User: The target is a reverse transcriptase-like protein from Archaea, and the binder is an 82-residue minibinder.
Target sequence: MEENHEVYFHGALLYPGGQMVIGAVLVKHNEIVDRLGGQVPYSGSGSRAQWEALIQGMELAARNGVRRLIMKGDSRSVINHMNGQPPERDFDAMDYMMKARKVQLKFDQCFFQWVPPERNSIAISMTVPEPEDVPEEQLHTG
Starting binder sequence: RRTAGEIYDEYGPRARRKLRRLFRDGRVDVSDDELDDLFLDTFVELLRELEDSGAEADSYAVYFAFMNVAVRVILRVRRARR

The predicted pose of the binder on its target:
């Protein structure tokens, strides 16, 4: 009776040099069950934001009682690390991966799948800042 | 260049302690005897993962592969006990 859920996740910087923001959408049968989004209290990088989105997306699924999960994201680096194919030595990524592995134990099954950004639009849209969150000089036309 | 015995001698005791902690995190009770058997299974799978990747068996590669393998083993054991 257990069925797969999917989480689409994305992490980014609010603006170049800014704080991290994440989005994650829990989906079953192409319908949104739950979501999360917002600024992460850490300064970081786009890469770290993607890792935070993965971990918080997995925790979102766990809070919803999900047992069988497919994590879908547009970061090849994050997905490759979780699938055992790290492109380069990166101790920062390994620390995040180890945290994600502990969350993975909450599920009976969890797969990690890359999706192109155009198929991740909802999660990406949740990382778009409001104008008041961005310093005036960072706002651009264009 | 690194043999299975050298990897076992360098990482074995620490990896065994880590594996017990991970079993606890996965809410799977294991006895010392069960842990020994499961650790050997985990270690064999670790060696296979390292061989398949073609990576040097340094500390980074071993810890990376260990986490992937350990979670896989724990989830397999938990599923079998349902």
């Amino acid at each position: 009776m257990e069925e797969n859920h999917e989480v689409y996740f994305h992490g980014a910087l609010l603006y170049p040099g800014g704080q991290m923001v994440i989005g994650a959408v829990l989906v079953k049968h192409n319908e949104i069950v739950d979501r999360l989004g917002g600024q992460v209290p850490y300064s970081g990088s786009g890469s770290r934001a993607q890792w935070e989105a993965l971990i918080q997306g997995m925790e979102l699924a766990a809070r919803n009682g999900v047992r069988r999960l497919i994590m879908k994201g547009d970061s090849r680096s994050v997905i490759n690390h979780m699938n055992g194919q790290p492109p380069e030595r990166d101790f920062d990524a390994m620390d995040y991966m180890m945290k994600a592995r502990k969350v993975q134990l909450k599920f009976d099954q969890c797969f990690f799948q890359w999706v192109p950004p155009e198929r991740n639009s909802i999660a990406i849209s949740m990382t778009v800042p409001e104008p008041e969150d961005v310093p005036e000089e960072q706002l651009h036309t264009g | 260049r690194r043999t299975a015995g050298e990897i076992y001698d360098e990482y074995g005791p620490r990896a065994r302690r880590k594996l017990r902690r991970l079993f606890r995190d996965g809410r799977v009770d294991v006895s010392d005897d069960e842990l020994d058997d499961l650790f050997l299974d985990t270690f064999v799978e670790l060696l296979r993962e390292l061989e398949d990747s073609g990576a040097e068996a340094d500390s980074y590669a071993v810890y990376f592969a260990f986490m992937n393998v350990a979670v896989r083993v724990i989830l397999r054991v938990r599923r079998a006990r349902r």

Reply: Every structure and every effect discussed here was worked out by computer from scores of the interface; none was measured in an experiment.

User: The first round makes two substitutions in the binder, Gly26Leu on helix 1 and Phe64Leu on helix 3. Rank this variant against the template: which is predicted to bind more strongly?

Reply: The template, by a large predicted margin, so it stays. Its Phe64 lies against the target's His81, Gly84, Pro86 and Met97, while Gly26 only grazes Leu105. With both leucines in place, the model can't settle on a docked arrangement. Leucine is smaller than phenylalanine and has no ring, so it probably fills the Phe64 site less well, though the pair can't be separated.

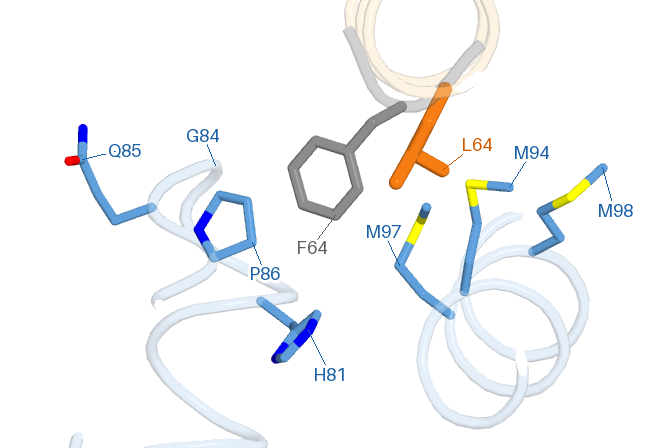
Phe64Leu laid onto the earlier design's pose, with the old side chain gray, the new one orange and target residues including His81, Pro86 and Met97 blue. Dashes in these pictures mark polar contacts in a single prediction; some don't hold up in repeat predictions, and the text doesn't count them.

User: From the same template, the next round combines Asp58Ser in a loop, Leu75Met and Arg78Val on helix 3, and Arg82Met at the C-terminal end. Is this variant expected to bind the target worse?

Reply: Yes, much worse, and the template is kept. Before the change, Asp58 pairs with the target's Arg89, Arg78 and Arg82 both pair with Asp108, and Arg78 also hydrogen-bonds to the backbone of Leu105 and Phe107. Leu75 rests on Leu105. The variant has no dependable predicted pose. Three charged side chains become uncharged at once, which likely costs those salt bridges, but the share of each is unknown.

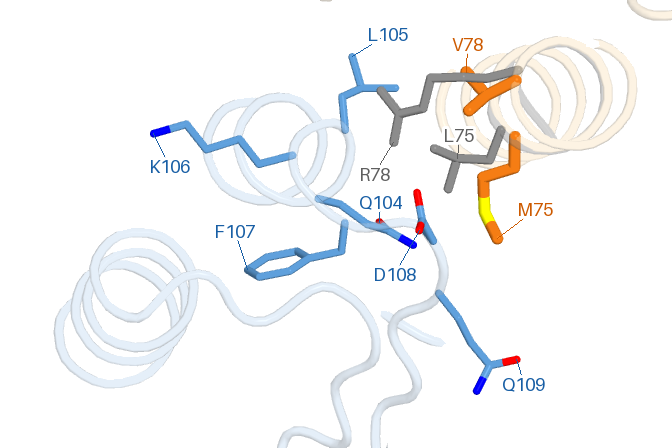
Arg78Val and Leu75Met laid onto the earlier design's pose, near the target's Leu105, Phe107 and Asp108.

User: Now Asp25Lys on helix 1 joins Tyr60Glu, Arg78His and Arg79Glu on helix 3. Do these substitutions compromise predicted recognition of the target?

Reply: Yes, severely, and the template is unchanged. Tyr60 sits among the target's Arg89, Asp90, Phe91 and Met94, and its side chain hydrogen-bonds to the backbone of Asp90. A glutamate there gives up the aromatic ring and brings a negative charge close to Asp90, a plausible reason for trouble. The other three substitutions also alter charge, and with no reliable docked model the blame can't be divided.

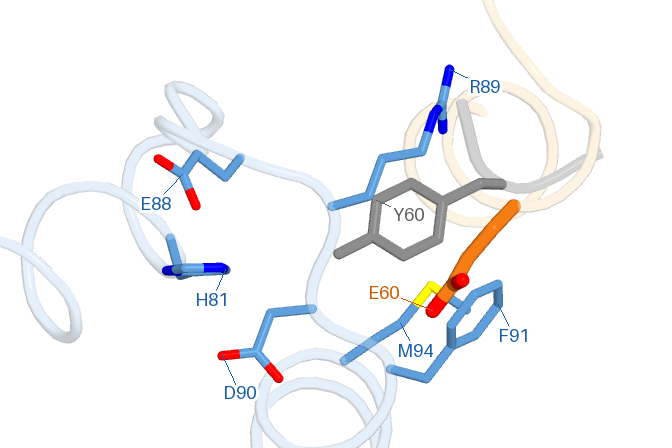
Tyr60Glu laid onto the earlier design's pose, beside the target's Arg89, Asp90, Phe91 and Met94.

User: This round touches only neighbors on helix 3: Arg78Gln and Arg79Val. Is predicted binding preserved?

Reply: No, it is reduced, and the template holds. This time there is a usable model. Gln78 merely brushes Leu105, having lost the backbone hydrogen bonds and the salt bridge with Asp108. Val79 has no lasting contact, whereas Arg79 reached the backbone of Asp108, despite lying near the target's like-charged Arg68. Phe64 picks up Met94, but that doesn't appear to compensate for the lost polar contacts.

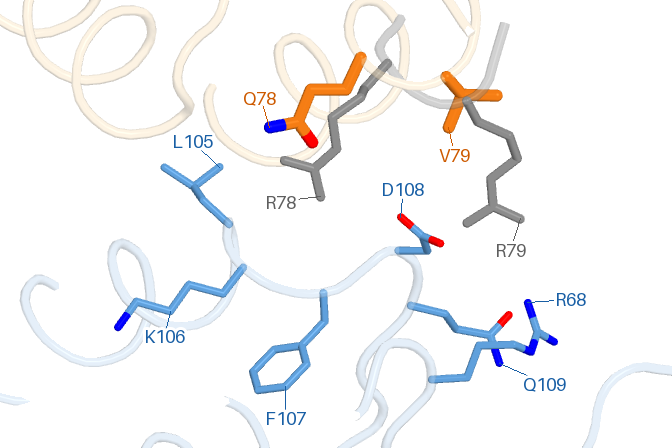
Arg78Gln and Arg79Val, near the target's Arg68, Leu105, Phe107 and Asp108.

User: Next come Lys18Gln on helix 1 and three helix 3 substitutions, Tyr60Glu, Phe64Lys and Arg78Lys. How does the variant rank against the template for predicted binding?

Reply: Far below it, so the template carries on. Lys18 only skims Met98 in the template, but Tyr60 and Phe64 both have broad contact with the target, and the variant yields no trustworthy pose. Putting charged side chains at both of these aromatic positions is the likeliest problem, since Phe64 faces largely nonpolar surface. Arg78Lys keeps its positive charge, but its own effect is hidden here.

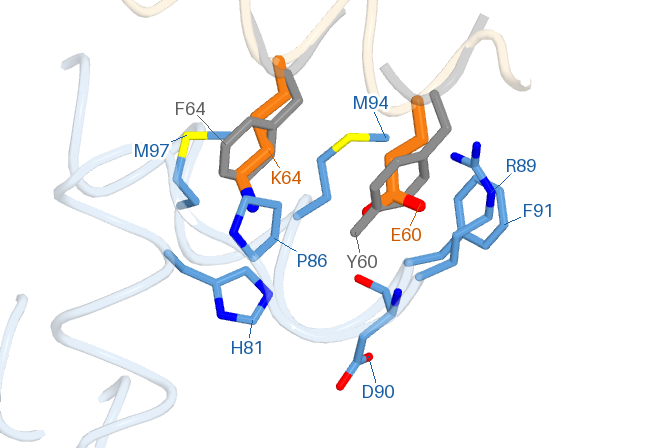
Tyr60Glu and Phe64Lys laid onto the earlier design's pose, by the target's His81, Pro86, Phe91 and Met97.

User: The next variant carries Asp58Glu in the loop plus three tryptophans on helix 3: Phe64Trp, Asn68Trp and Ile74Trp. Is it going to bind worse, according to the predictions?

Reply: Yes, much worse; the template stands. Asn68 hydrogen-bonds to the target's Arg101, Ile74 touches Leu105, and Phe64 already occupies its own patch. After the substitutions, no docked arrangement is convincing. Three large tryptophans may simply be too bulky for the space available. Asp58Glu preserves the negative charge that faces Arg89, but this round can't show whether the longer side chain is tolerated.

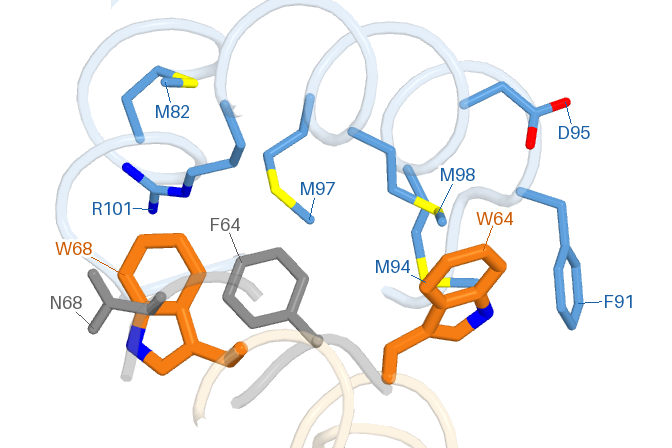
Phe64Trp and Asn68Trp laid onto the earlier design's pose, near the target's Met94, Met97 and Arg101.

User: Here the four are Asp25Arg on helix 1 and Tyr60Phe, Phe64Tyr and Val71Thr on helix 3. Is recognition compromised in the model?

Reply: Yes, it is predicted to be weaker, and the template remains. Phe60 keeps the contacts with Arg89, Asp90, Phe91 and Met94 but, lacking the hydroxyl, loses the hydrogen bond to Asp90's backbone. Tyr64 actually gains hydrogen bonds to His81. Thr71 drops Leu105, and Arg25 now crowds the target's Lys102, positive against positive. The last three changes offer possible costs and none is isolated, but new hydrogen bonds at 64 don't rescue the set.

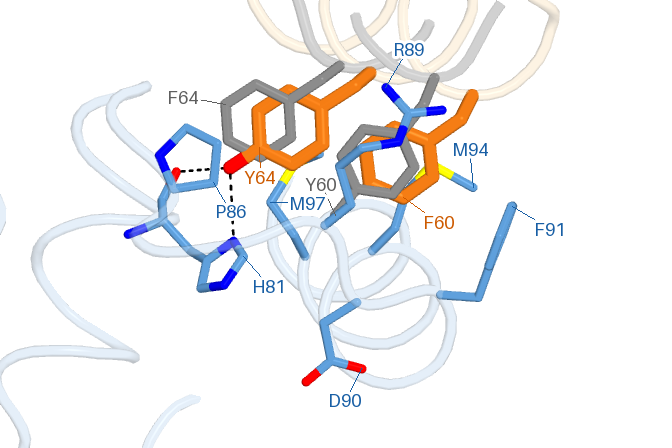
Phe64Tyr and Tyr60Phe, beside the target's His81, Asp90, Phe91 and Met97.

User: Take Met67Val, Asn68Tyr and Val71Asn on helix 3, with Arg82Lys at the C-terminal end. Is predicted binding preserved?

Reply: No, it falls sharply, and the template is retained. Met67 normally covers Met97, Met98 and Arg101, Asn68 bonds to Arg101, and Val71 lies over Arg101, Gln104 and Leu105. The variant leaves the model without a clear pose. Shortening Met67 and placing a polar asparagine beside Leu105 probably weakens the nonpolar middle of the interface, though four simultaneous changes leave that unproven.

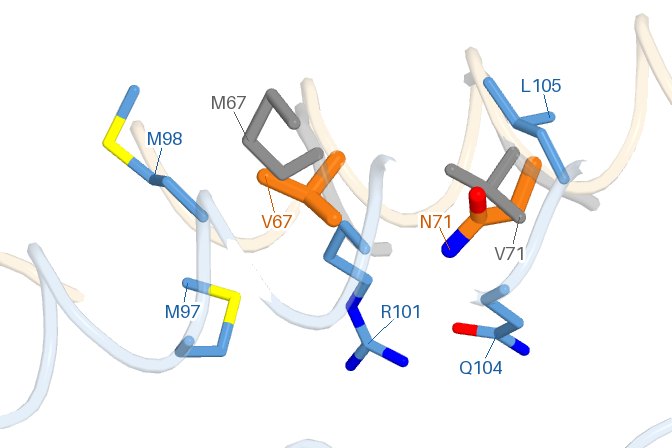
Met67Val and Val71Asn laid onto the earlier design's pose, by the target's Met97, Met98, Arg101 and Leu105.

User: Leu22Phe on helix 1 now comes with Tyr60Phe, Phe64Ile and Leu75Pro on helix 3. Which is predicted to bind more strongly, variant or template?

Reply: The template, by a wide margin, and it goes forward. Leu22 hardly meets Leu105 at this stage, while Tyr60, Phe64 and Leu75 all make real contact. The variant has no well-defined docking. Proline is a poor fit for the middle of a helix, so Leu75Pro may disturb helix 3 itself. Phe64Ile also removes a ring, and the two effects can't be told apart.

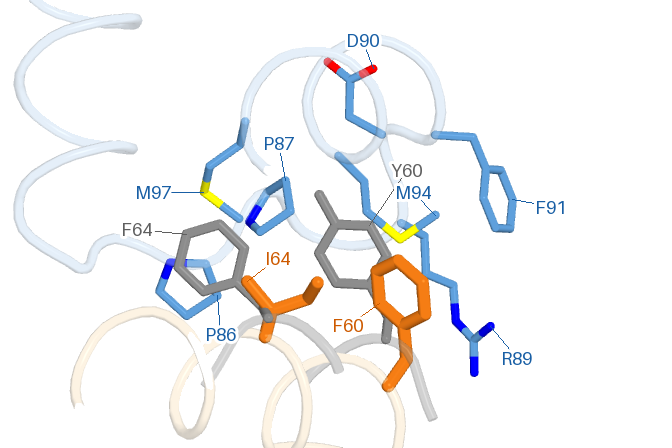
Phe64Ile and Tyr60Phe, near the target's Pro86, Asp90, Phe91 and Met97.

User: Two helix 3 substitutions this time, Tyr63Leu and Leu75Tyr. Is the variant going to bind the target worse?

Reply: No, much better by prediction, and it becomes the new template. Tyr63 had no lasting contact; Leu63 rests on the target's Met94 and Met98. Leu75 touched only Leu105, whereas Tyr75 also reaches Gln104 and Asp108 and hydrogen-bonds to the backbone of Gln104 and Phe107. Val71 gives up its contacts with Gln104 and Leu105. Tyrosine's mix of ring and hydroxyl plausibly suits this mixed surface, but the gain belongs to the pair.

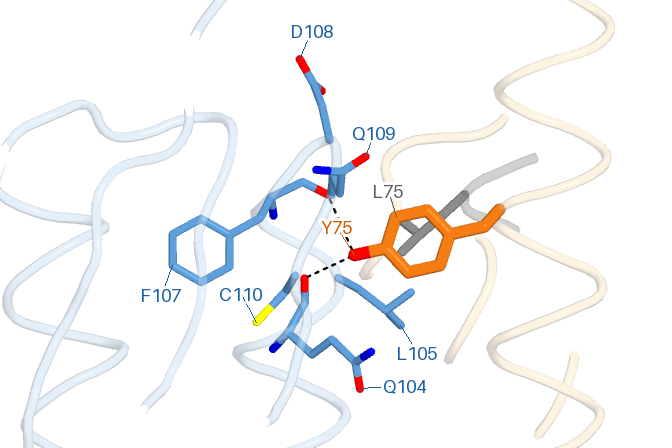
Leu75Tyr, beside the target's Gln104, Leu105, Phe107 and Asp108.

User: On that new template, the substitutions are Leu22Phe on helix 1 and Asp41Glu on helix 2. Do they compromise predicted recognition?

Reply: Yes, it is weakened, so the template with Leu63 and Tyr75 stays. Leu22 lies on Leu105; Phe22 shifts to Met98 instead. Residue 41 has no steady target contact before or after. Nearby, Leu63 loses Met98 and Met67 loses Arg101, though Met67 gains Met94. The larger ring seems to trade contacts rather than add them here.

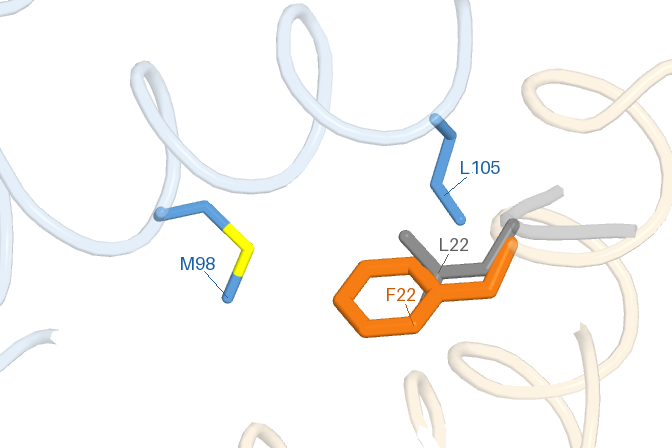
Leu22Phe, near the target's Met98 and Leu105.

User: Leu22Phe returns, now with Arg21Glu and Asp25Ala on helix 1 and Arg78Lys on helix 3. Is predicted binding preserved?

Reply: Preserved and improved, so this becomes the template. Glu21 forms a salt bridge with the target's Lys102, where Arg21 had no steady contact. Phe22 now spans Met98, Arg101, Lys102 and Leu105, and Ala25 rests on Lys102. Lys78 keeps the hydrogen bonds to the backbone of Leu105 and Phe107. Opposite charge at Lys102 is a reasonable part of the explanation, but no variant separates the four.

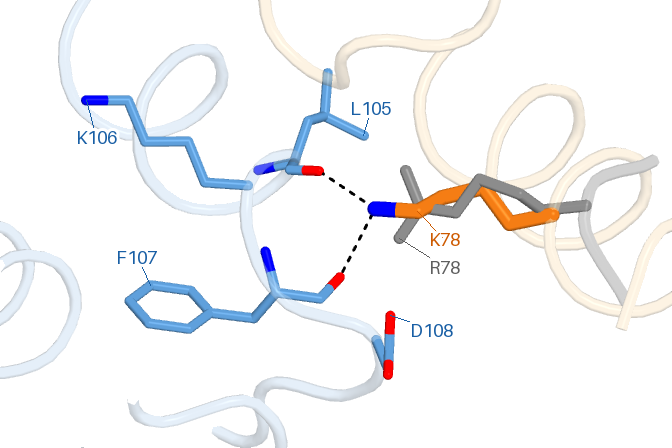
Arg78Lys, by the target's Leu105, Phe107 and Asp108.

User: From there, Leu46Met on helix 2 is paired with Tyr60Gln on helix 3. How does the variant rank against the template?

Reply: Much lower in predicted binding, and the template is unchanged. Residue 46 has no steady contact with the target in either form. Gln60 retains only Phe91, losing Arg89, Asp90, Met94 and the hydrogen bond to Asp90's backbone. Glutamine is polar but has no ring, so it likely can't replace tyrosine's broad contact. Phe64's new contact with Gln85 doesn't make up the difference.

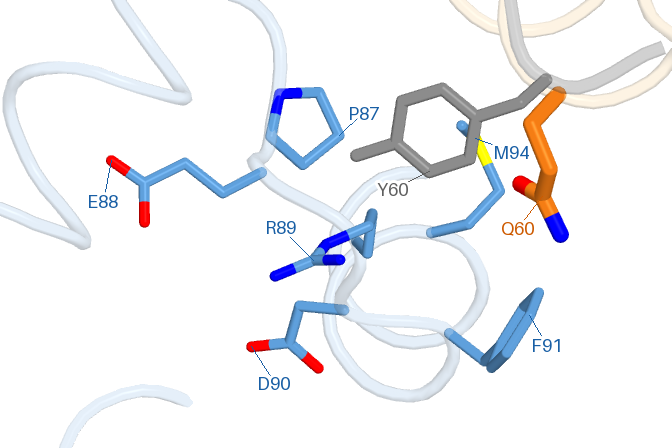
Tyr60Gln, near the target's Arg89, Asp90, Phe91 and Met94.

User: Two helix 3 positions change again: Leu63Arg and Tyr75Lys. Is this one expected to bind worse?

Reply: Yes, far worse, and the template is kept. Arg63 still touches Met94 and gains a salt bridge with the target's Asp95. Lys75, however, just brushes Gln104, losing tyrosine's hydrogen bonds and its contacts with Leu105 and Asp108. Lys78 also drops one backbone bond, and Lys18 ends up near like-charged Lys102. Losing the ring at 75 is a likely cost, and the new salt bridge doesn't offset the combined damage.

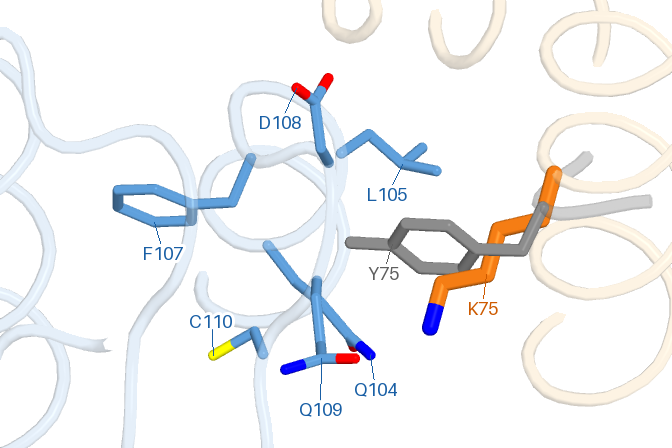
Tyr75Lys, beside the target's Gln104, Leu105, Phe107 and Asp108.

User: Next, Phe22Leu on helix 1 reverses an earlier substitution, alongside Tyr60His on helix 3. Is recognition of the target compromised in the predictions?

Reply: Yes, it is poorer, and the template continues. Leu22 shrinks back to Leu105 alone. His60 holds Phe91 and Met94 but loses Arg89, Asp90 and the backbone hydrogen bond. Histidine is aromatic yet smaller than tyrosine, which may explain its narrower reach. Leu63 and Phe64 each gain a contact, without rescuing the pair.

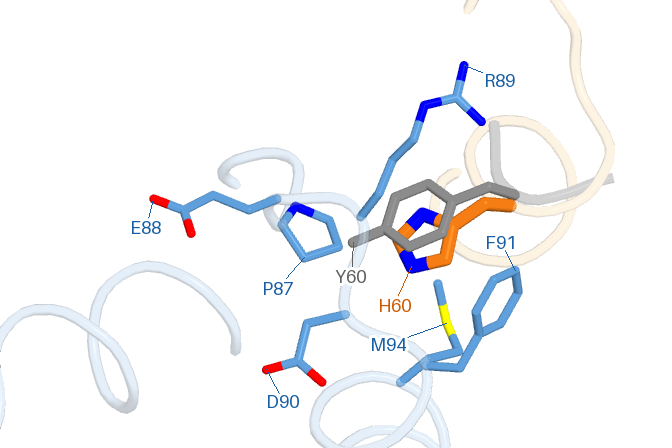
Tyr60His, near the target's Arg89, Asp90, Phe91 and Met94.

User: This round has Glu21Trp on helix 1 and Tyr60His, Ala61Glu and Val71Ile on helix 3. Is predicted binding preserved?

Reply: No, it drops heavily, and the template stays. Trp21 covers Met98 and Lys102 but has no charge with which to keep the salt bridge to Lys102. His60 is left with Phe91 alone. Glu61 has no steady contact, even though Arg89 is nearby, and Ile71 touches the same Arg101 and Leu105 as valine did. The losses at 21 and 60 are the clearest candidates.

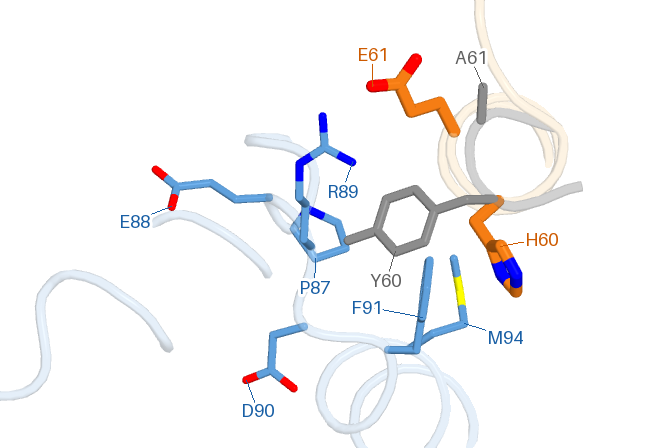
Tyr60His and Ala61Glu, by the target's Arg89, Asp90 and Phe91.

User: Gly26Ala on helix 1 now accompanies Tyr60Gln on helix 3. Which ranks higher for predicted binding, variant or template?

Reply: The template, by a large margin, and it remains. Ala26 makes somewhat firmer contact with Leu105 than glycine did. Gln60 keeps only Met94 of tyrosine's four neighbors and loses the hydrogen bond. The small gain at 26 probably can't offset the loss of the ring at 60.

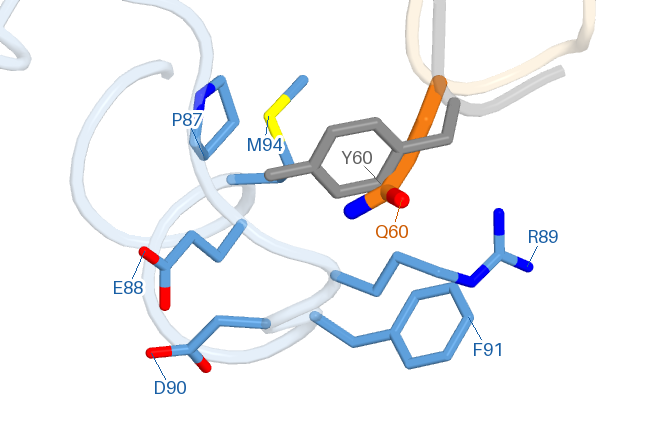
Tyr60Gln in the variant with Gly26Ala, near the target's Asp90, Phe91 and Met94.

User: Tyr60Gln appears again, this time with Arg82Gln at the C-terminal end. Is the variant going to bind worse?

Reply: Yes, worse by prediction, so the template holds. Gln60 again contacts only Phe91. Arg82 sits near the target's like-charged Arg68, and Gln82 removes that positive charge while grazing Asp108. Easing a like-charge contact might be expected to help, so the loss more likely comes from residue 60.

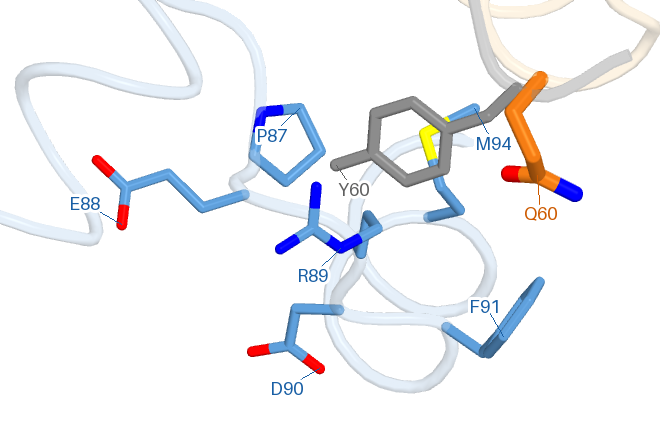
Tyr60Gln in the variant with Arg82Gln, near the target's Arg89, Asp90 and Phe91.

User: Arg82Gln is now combined with Arg24Glu on helix 1. Does this pair compromise predicted recognition?

Reply: No, recognition is essentially unaffected, and the template is kept. Residue 24 has no steady target contact with either side chain, and Gln82 again only grazes Asp108. That supports reading the previous round's loss as mainly the work of Tyr60Gln.

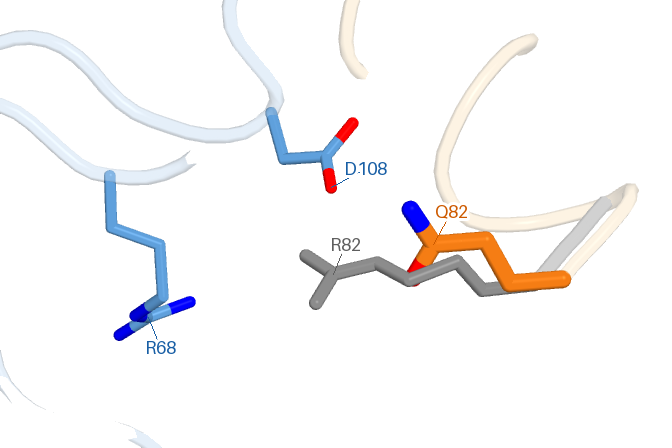
Arg82Gln, near the target's Arg68 and Asp108.

User: Which design is best overall?

Reply: The template set by the round with Arg21Glu, Leu22Phe, Asp25Ala and Arg78Lys, which also carries Tyr63Leu and Leu75Tyr. It is predicted to bind far more strongly than the starting design.
Final binder sequence: RRTAGEIYDEYGPRARRKLREFFRAGRVDVSDDELDDLFLDTFVELLRELEDSGAEADSYAVLFAFMNVAVRVIYRVKRARR

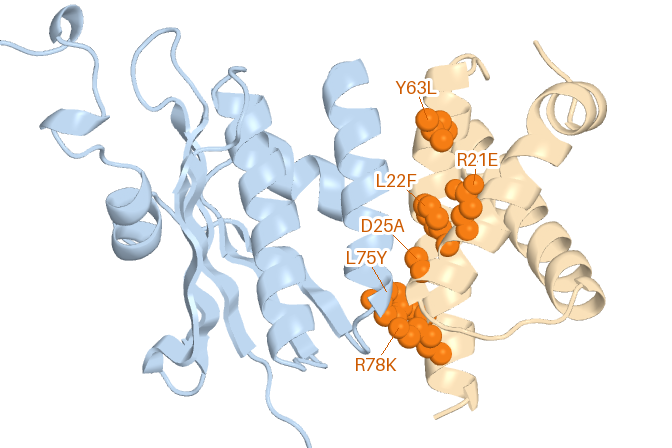
The whole final complex, with the target pale blue, the binder pale orange and the side chains that differ from the start shown as orange spheres.

User: So what does this target want from a binder?

Reply: The predictions favor a helix 3 that presents aromatic and nonpolar side chains, with polar groups where they can pair. Position 60 wants tyrosine, for its ring against Phe91 and Met94 and its hydrogen bond to Asp90's backbone. Glutamate, glutamine, histidine and phenylalanine there all appear only in weaker variants, and glutamine has the clearest case against it. Position 64 favors phenylalanine; every replacement tried sits in a losing set, though never alone.

Leucine at 63 and tyrosine at 75 are favored as a pair, facing Met94 and the stretch from Gln104 to Asp108. Met67, Asn68, Val71 and Ile74 fill in around Arg101 and Leu105, with less certain individual roles. Position 78 needs a side chain that can reach the backbone of Leu105 and Phe107: arginine and lysine both do so, and glutamine doesn't.

On helix 1, an acidic residue at 21 suits Lys102. Phenylalanine at 22 depends on its surroundings, since it features in both a weaker and a stronger variant. In the loop, Asp58 pairs with Arg89, but its importance isn't isolated. Positions 24 and 82 look tolerant, at least to the pair tried.

What to avoid is losing the ring at 60, placing charge on the nonpolar patch at 64, putting proline within helix 3, and adding positive charge beside Lys102. The last three are cautious inferences from combined substitutions.